# Fitting a minibinder to a charged, aromatic site on a dioxygenase

The target, an aromatic ring-cleaving dioxygenase from Pseudomonadota, presents aromatic and aliphatic side chains right beside acidic and basic ones. A binder has to cover the nonpolar surface without stranding the neighboring charges. All structures and outcomes here are computed, and none has been tested experimentally.

Target sequence: MHTAHRHRPGHSPWGQATASEPTPRPTSVRPGEATLPVTPRAYTDIKSYHAHIYFDEDSFEKAALLRRWAAERFPVELGNWNLEPRGPHVTPSFYFGFTNDLLPVLVPWLQLNSLGLTILIHPNTGDGRADHLYYALWVNRAQPVNAYNWPAPKPGEREPLEEVFPNVVPTVPLET

Starting 77-residue minibinder: MDRDERRRRKKEYIQRYLEKIVERYEEEIESGGVGGENAVIIEVIIEILQEIVNQPDFDDDSIDLVEELIEILQKLL

Here is the predicted structure of the unmutated complex.
Amino acid sequence: MHTAHRHRPGHSPWGQATASEPTPRPTSVRPGEATLPVTPRAYTDIKSYHAHIYFDEDSFEKAALLRRWAAERFPVELGNWNLEPRGPHVTPSFYFGFTNDLLPVLVPWLQLNSLGLTILIHPNTGDGRADHLYYALWVNRAQPVNAYNWPAPKPGEREPLEEVFPNVVPTVPLET
Amino acid sequence: MDRDERRRRKKEYIQRYLEKIVERYEEEIESGGVGGENAVIIEVIIEILQEIVNQPDFDDDSIDLVEELIEILQKLL
């Protein structure tokens, strides 16, 4: 059936309705961050990583296979399946967390084994907005993440969920 | 979006996944069997569908439909 494209304000091409206006792009500087830093941030500010695997009904089998492959080979913390867009994510997804020591192997492994899926890889630094927007790495084509309006972290407050607790035990050796 | 609309959308998403799986394996379902590569993929799909129905917040109204598909796929193996 060849229907004309239906115009719906705020409709996502991934099947989730969005606001009638896109979330405003953040400025490069939050209020109060006008001064340029004189030193780089320490990489040790990164406490862990998340990888979000995006899919739809046509690619669900690829996401299922990738999830099984990753869990069999890496001690990750598997999150739940989101069969509908949820939170800032504009398509269905699942995610897993991993510790920093896995980065040099797991990230290249995801690049080679993405099966064409879009993957967001982000650090956990205690600033969720920045983690999802400014610090993101993408496998394949990036997509919107509706985190632009998330608040800055409060001074001295840290998100306990930055720590990763692996919930799978690998049973398959990595291919070499 | 109100509560009833969110619930309806969740069911619609679940329905689309199940319909796509049935469509993709239509020949195997009609013949009552699967071989080789497709058996491995169907085993993975069954495992993941079982994970999904056991998640917190999974749509209670959709459990029977997903479990029916799991049973259909299991008979192919």

Binder helix 1 runs past the target's acidic Glu57, Asp58 and Glu61 and a loop bearing Leu83 and Glu84. Helix 2 faces target Ala64, Leu65, Arg67, Arg68 and Trp81, and both helices touch target Phe60. Every swap below is made in the binder, and each candidate is compared with the current lead, initially the starting design.

## 1. p.Lys20Arg/p.Glu43Lys/p.Ile48Arg/p.Ile52Val

Predicted affinity decreases sharply. In helix 2, binder Arg48 loses the contact isoleucine makes with target Phe60 and brings positive charge near target Arg67. The shorter Val52 keeps target Trp81 but no longer reaches Phe60 or Leu83. Binder Arg20 preserves the salt bridge to target Asp58, and Lys43 has no consistent partner. Repulsion and lost nonpolar contact are plausible causes, though the swaps cannot be separated.

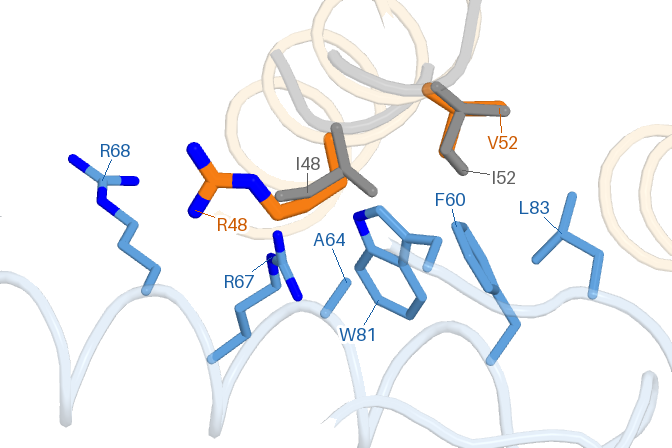
The p.Ile48Arg/p.Ile52Val swaps near target Phe60, Arg67, Trp81 and Leu83, with old side chains gray, new ones orange and target residues blue. Here and below, any dashes link polar atoms that lie close in one sampled model; the text goes by what most predictions agree on, which may be fewer bonds.

## 2. p.Ile45Arg

This swap is predicted to be severely damaging. Like isoleucine, binder Arg45 in helix 2 rests against target Glu61, but it forms no salt bridge. Across in helix 1, binder Tyr17 loses its hydrogen bond to the backbone of target Leu83. A long, charged side chain here may disturb how both helices sit.

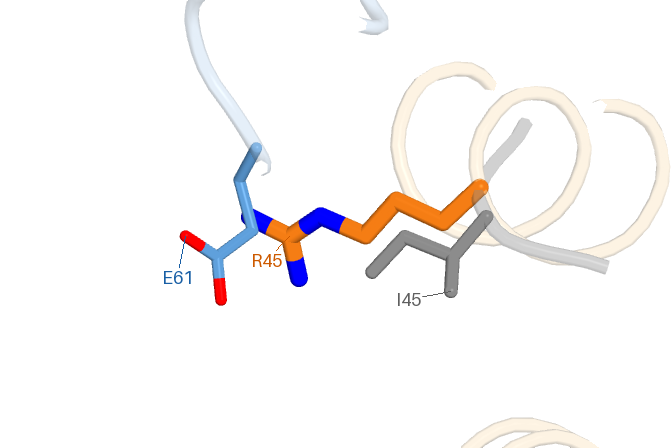
The p.Ile45Arg swap beside target Glu61.

## 3. p.Tyr25Gln/p.Glu47Ser

The modelled interaction gets much weaker. Binder Tyr25 in helix 1 lies against target Glu61 and hydrogen-bonds to it, whereas glutamine only grazes it. In helix 2, serine lacks the reach and charge to keep binder Glu47's salt bridge with target Arg68. Either loss could matter.

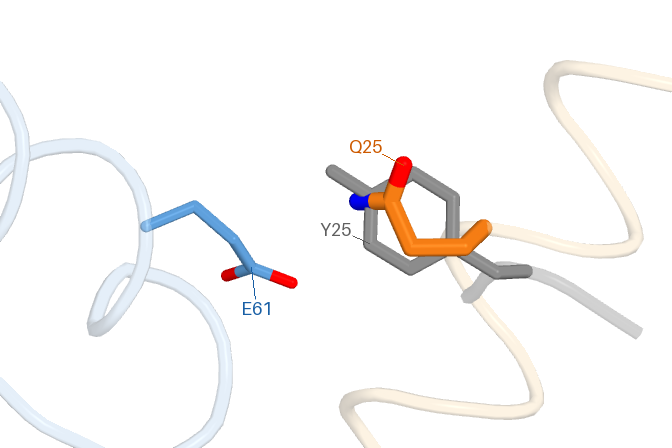
The p.Tyr25Gln swap near target Glu61, with the old binder overlaid on the new pose.

## 4. p.Tyr13Val/p.Tyr17Thr/p.Ile41Leu/p.Gln55Ser

Predicted affinity is far lower. Together, the two helix 1 tyrosines cover target Phe55, Phe60, Leu83, Pro92 and their neighbors. Of that broad footprint, the smaller replacements keep little beyond binder Thr17 touching target Phe60. Binder Leu41 leaves target Leu65, and Ser55, in the loop after helix 2, loses the hydrogen bond to target Trp81's backbone. The cost probably reflects several losses.

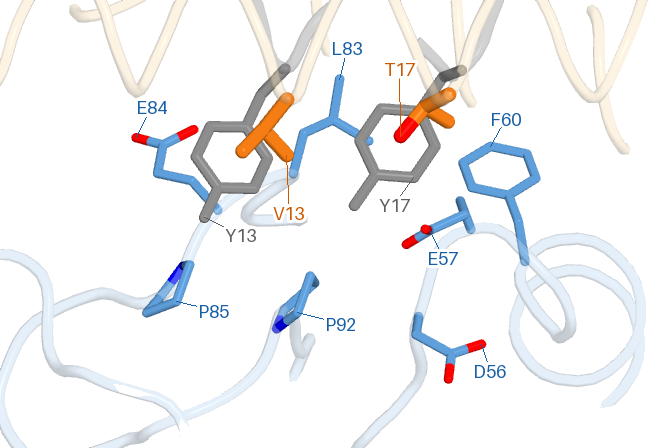
The p.Tyr13Val/p.Tyr17Thr swaps near target Phe60, Leu83, Glu84 and Pro92.

## 5. p.Arg8Glu/p.Lys10Arg

The pair is predicted to be tolerated, with essentially no change, and the current lead stays. Binder position 8 in helix 1 makes no lasting contact with either charge. Binder Arg10 adds a salt bridge to target Glu84 as the binder repositions, but this brings no evident net benefit.

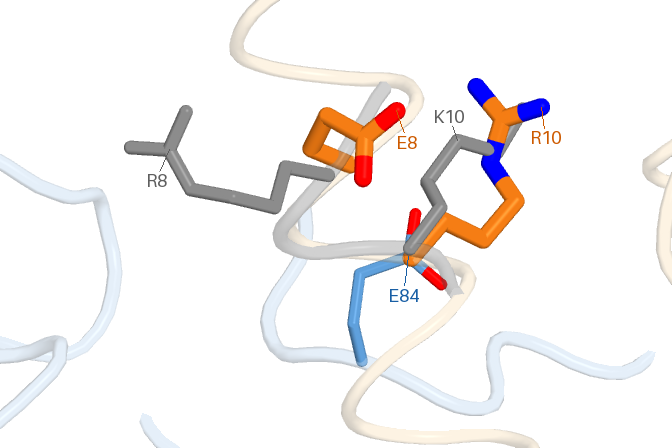
The p.Arg8Glu/p.Lys10Arg swaps with target Glu84, the old binder superimposed on the new pose.

## 6. p.Glu51Ile

This swap is computed to be unfavorable. Binder Glu51 in helix 2 pairs with target Arg67, while isoleucine finds no partner. Binder Ile52 also loses target Phe60 and Trp81, suggesting that the salt bridge helps hold this end of the helix against the aromatic surface.

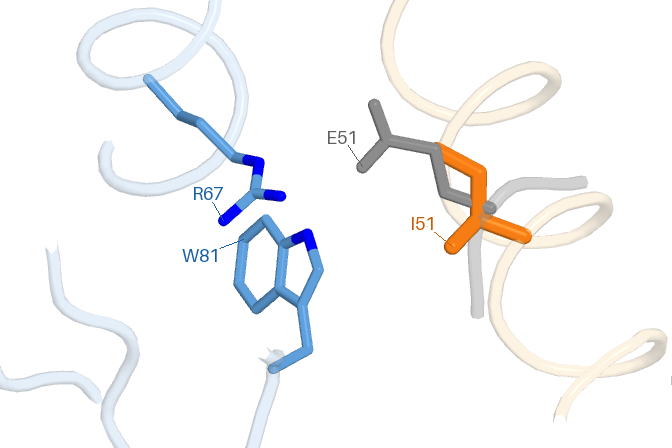
The p.Glu51Ile swap near target Arg67 and Trp81.

## 7. p.Tyr13Ala/p.Glu51Leu

Predicted affinity decreases steeply. Binder Ala13 gives up the tyrosine's contacts with target Leu83, Glu84, Pro85 and Pro92. Binder Leu51 only brushes target Arg67 and cannot pair with its charge. The drop exceeds that in candidate 6, which hints at an added cost from emptying position 13, although the replacements at 51 differ.

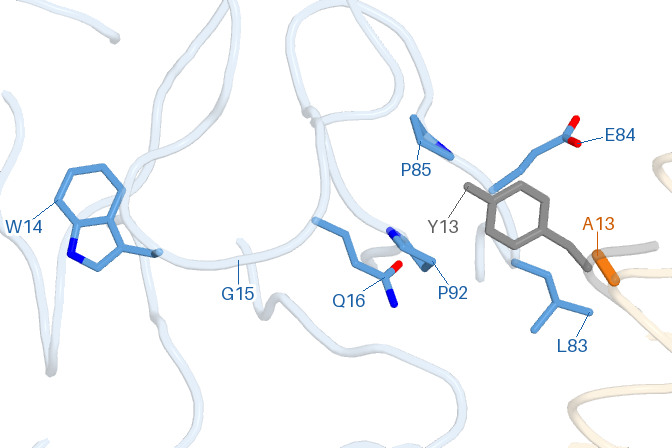
The p.Tyr13Ala swap near target Leu83, Glu84, Pro85 and Pro92.

## 8. p.Tyr13Arg/p.Val44Ile

These swaps are predicted to be advantageous, and both enter the current lead. Binder Arg13 trades most of the tyrosine's loop contacts for a salt bridge to target Glu57, while still touching Glu84. A long cation plausibly suits this acidic stretch. In helix 2, binder Ile44 retains target Leu65 and Arg68 but not Ala64. Neither swap can be credited alone.

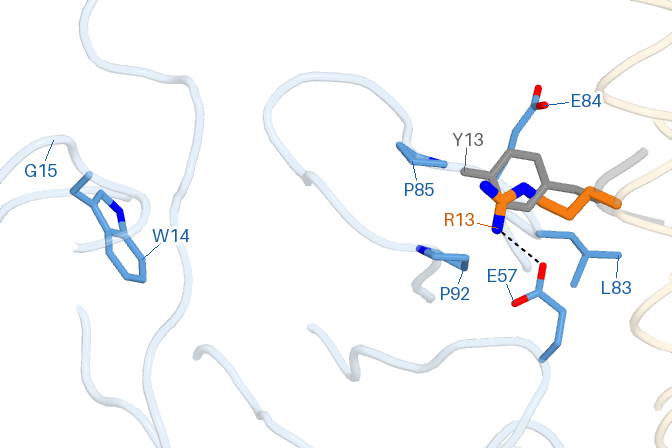
The p.Tyr13Arg swap with target Glu57, Leu83 and Glu84.

## 9. p.Arg13Phe/p.Tyr17Ala

Predicted affinity is about the same, so the current lead is kept. The binder settles differently, with Phe13 against target Phe55, Asp56, Glu57, Phe60, Leu83 and Pro92, largely the patch that binder Tyr17 covers in the lead. Binder Ala17 retains only target Glu57 and Phe60. One ring appears to substitute for another a helical turn away.

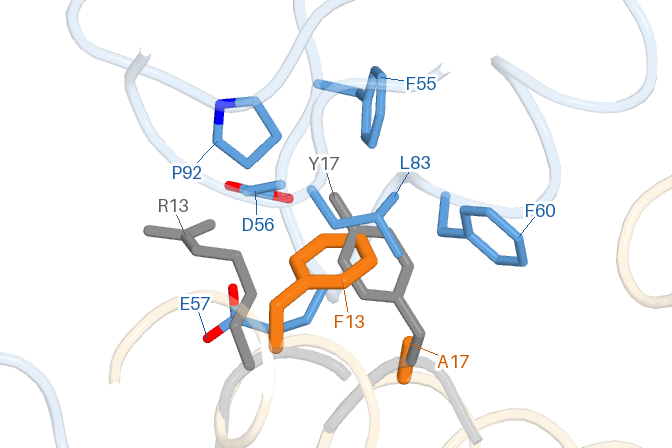
The p.Arg13Phe/p.Tyr17Ala swaps near target Phe55, Phe60, Leu83 and Pro92, with the old binder placed on the new pose.

## 10. p.Glu51Ala

The swap is computed to be highly unfavorable. In the current lead, binder Glu51 both pairs with target Arg67 and hydrogen-bonds to target Trp81. Alanine does neither. With isoleucine also costly here, the carboxylate looks like the important feature.

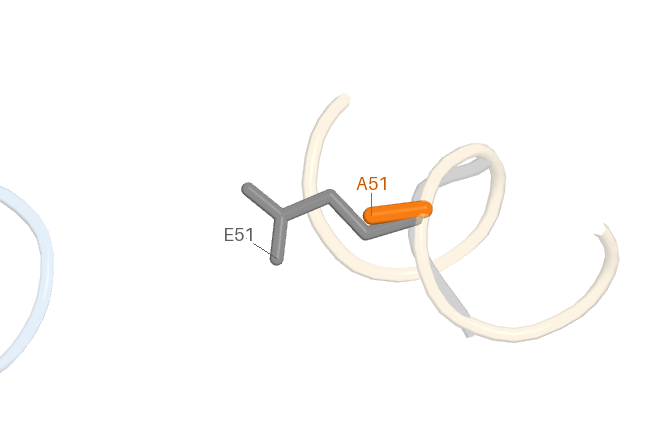
The p.Glu51Ala swap, with the old binder overlaid on the new pose and no target residue near enough to draw.

## 11. p.Lys10Glu/p.Ile44Glu

The modelled interaction becomes considerably weaker. Binder Glu44 gains salt bridges to target Arg67 and Arg68, but the binder moves and its Glu47 loses Arg68, so the two acids may compete. Binder Glu10 replaces a salt bridge to target Glu84 with a backbone hydrogen bond, placing like charges together. New ion pairs may not repay the ones they displace.

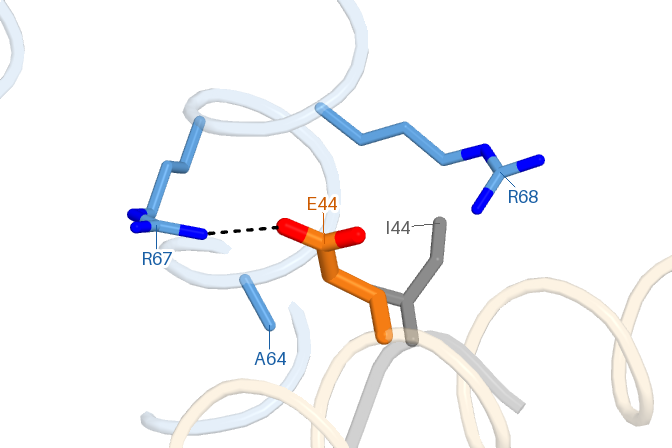
The p.Ile44Glu swap with target Ala64, Arg67 and Arg68, the old binder superimposed on the new pose.

## 12. p.Arg13Phe

Predicted affinity increases, and this candidate becomes the current lead. Binder Phe13 gives up arginine's salt bridge to target Glu57 and nestles among target Phe55, Phe60, Leu83 and Pro92, also touching Asp56 and Glu57. Burying a ring there probably outweighs the lost ion pair. The binder shifts, and its Tyr17 surrenders target Phe55, Asp56 and the Leu83 backbone bond. Candidate 9 differs only by Ala17 and shows no gain, so the tyrosine still seems to contribute.

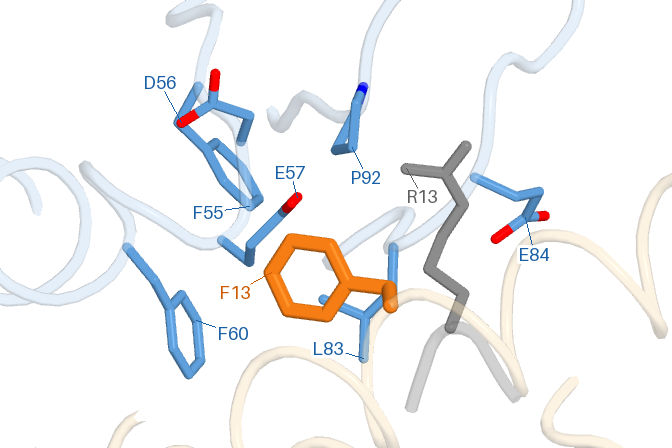
The p.Arg13Phe swap among target Phe55, Glu57, Phe60, Leu83 and Pro92.

## 13. p.Arg9Thr/p.Arg16Leu/p.Lys20Asn/p.Ile44Met

Predicted affinity is lower. Three positive charges leave helix 1, which faces acidic target residues. Binder Leu16 cannot keep the salt bridge to target Glu57, Thr9 scarcely reaches target Glu84, and Asn20 moves a hydrogen bond from the backbone of target Asp58 to that of Glu57. Binder Met44 exchanges target Ala64 for Leu65 in an altered pose. Poorer charge matching is one possible explanation.

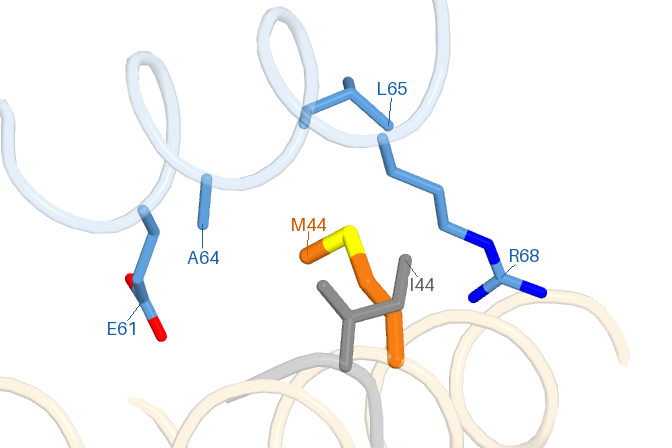
The p.Ile44Met swap near target Ala64, Leu65 and Arg68.

## 14. p.Arg24Lys/p.Ile45Phe

This combination is predicted to be damaging. Binder Lys24 in helix 1 conserves the salt bridge to target Glu61. Binder Phe45 touches target Glu61 and Ala64 but loses Phe60, as does binder Ile48. Taken with the arginine in candidate 2, this suggests that position 45 accommodates large side chains poorly.

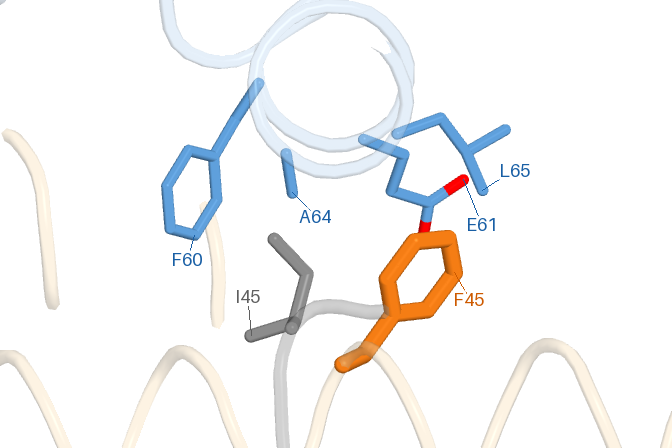
The p.Ile45Phe swap near target Phe60, Glu61 and Ala64.

## 15. p.Gln55Arg

The modelled interaction weakens greatly. Binder Arg55 keeps the contact with target Asn80 and the hydrogen bond to Trp81's backbone, but no longer lies against Trp81. The binder also moves, losing contacts from its Met1 and Arg6 to target Pro85 and Glu84. Glutamine may simply fit better, though the local changes hardly explain so large a drop.

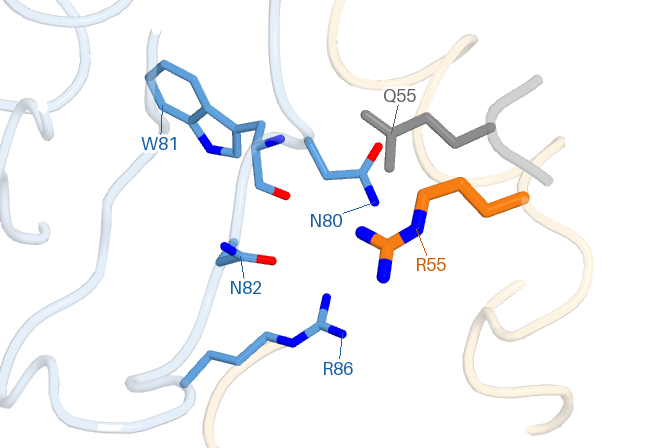
The p.Gln55Arg swap with target Asn80, Trp81 and Arg86.

## 16. p.Phe13Met/p.Ile14Val/p.Ile41Arg/p.Gln55Met

These swaps are computed to be strongly unfavorable. Binder Met13 reaches only target Leu83 and Glu84, and Val14 loses Leu83. Binder Arg41 makes just a glancing contact with target Glu61, while Met55 cannot supply glutamine's side-chain hydrogen bonding and loses the bond to target Trp81. In the rearranged complex, binder Tyr17 returns to target Phe55 and Leu83, apparently without making up the deficit.

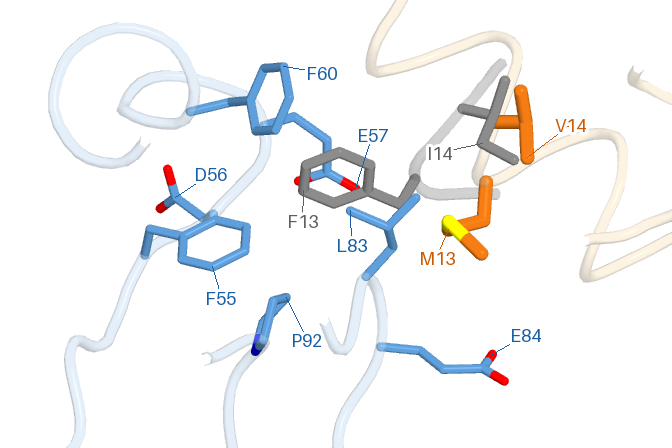
The p.Phe13Met/p.Ile14Val swaps near target Phe55, Phe60, Leu83 and Glu84.

## 17. p.Arg6Ile/p.Phe13Leu/p.Ile44Val/p.Glu51Gln

Predicted affinity is much lower. As the binder reorients, its Leu13 leaves target Phe55, Phe60 and Pro92 for Trp14, Leu83 and Glu84. Binder Gln51 hydrogen-bonds to target Arg67 and Trp81 but lacks the charge for a salt bridge. Binder Ile6 loses target Glu84, while Val44 keeps its neighbors. Losing both the ring and the carboxylate is a likely, though unisolated, cause.

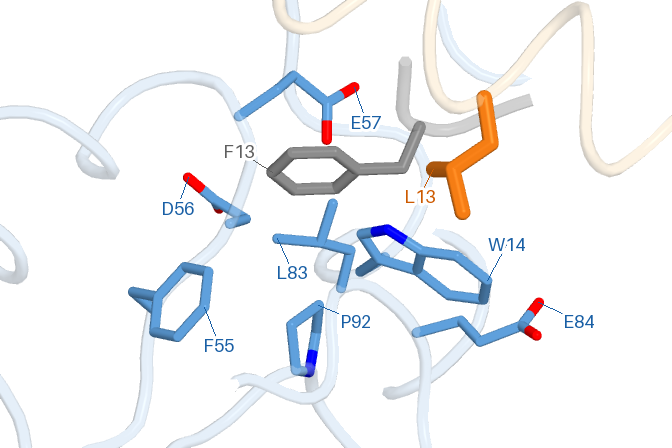
The p.Phe13Leu swap near target Trp14, Phe55, Leu83 and Glu84.

## 18. p.Gly35Thr/p.Ile41Met/p.Ile48Ser/p.Leu49Phe

The modelled interaction gets stronger, and all four swaps join the current lead. Binder Thr35, in the loop between the helices, stays clear of the target. Binder Met41 still meets target Glu61, Ser48 still meets Phe60 and Trp81, and Phe49 replaces leucine against Phe60. Binder Glu51 gains contact with target Trp81. A smaller residue at 48 might make room for aromatic contact at 49, but the largely unchanged partners do not explain the gain.

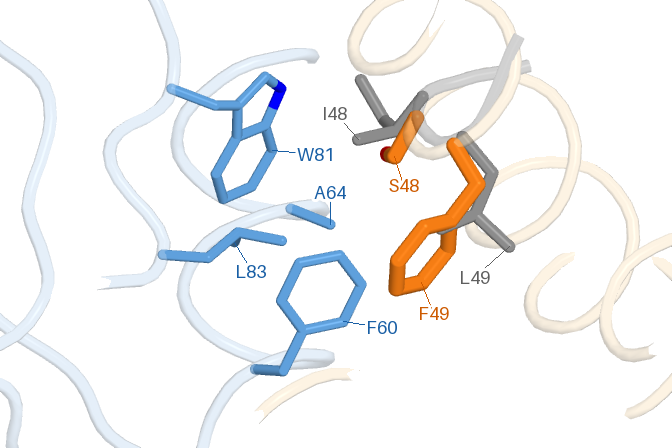
The p.Ile48Ser/p.Leu49Phe swaps with target Phe60, Ala64, Trp81 and Leu83, the old binder overlaid on the new pose.

## The resulting design

Candidate 18 is the best overall, with a confidently modelled interface and much higher predicted affinity than the start. Relative to the start, it carries p.Tyr13Phe/p.Gly35Thr/p.Ile41Met/p.Val44Ile/p.Ile48Ser/p.Leu49Phe.

Final sequence: MDRDERRRRKKEFIQRYLEKIVERYEEEIESGGVTGENAVMIEIIIESFQEIVNQPDFDDDSIDLVEELIEILQKLL

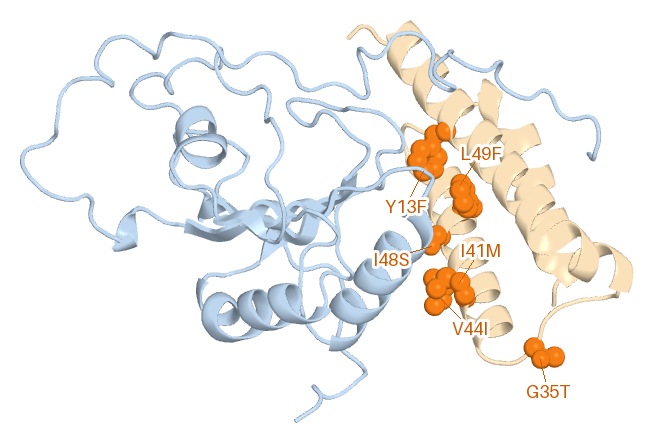
The final complex, with the target pale blue, the binder pale orange and side chains that differ from the start shown as orange spheres.

## What this target wants

The predictions favor a nonpolar center edged by matched charges. The best-supported choices are binder Phe13 against target Phe55, Phe60, Leu83 and Pro92, Glu51 paired with target Arg67, and Gln55 beside target Trp81. Binder Tyr17 appears to help, finally touching target Phe60 and hydrogen-bonding to Glu61, and isoleucine suits position 45.

With less certainty, since these change only in groups, the predictions favor nonpolar side chains at binder positions 41, 44 and 52, and Ser48 with Phe49 over target Phe60. They also favor binder Arg16 and Lys20 facing target Glu57 and Asp58, a cation at position 10 near target Glu84, and binder Glu47 facing target Arg68.

They argue against removing the carboxylate at binder position 51 or placing arginine at 45 or 55. Combinations with small or aliphatic residues at 13, arginine at 48, or acids at 10 and 44 also fare poorly. An added salt bridge does not by itself ensure higher predicted affinity.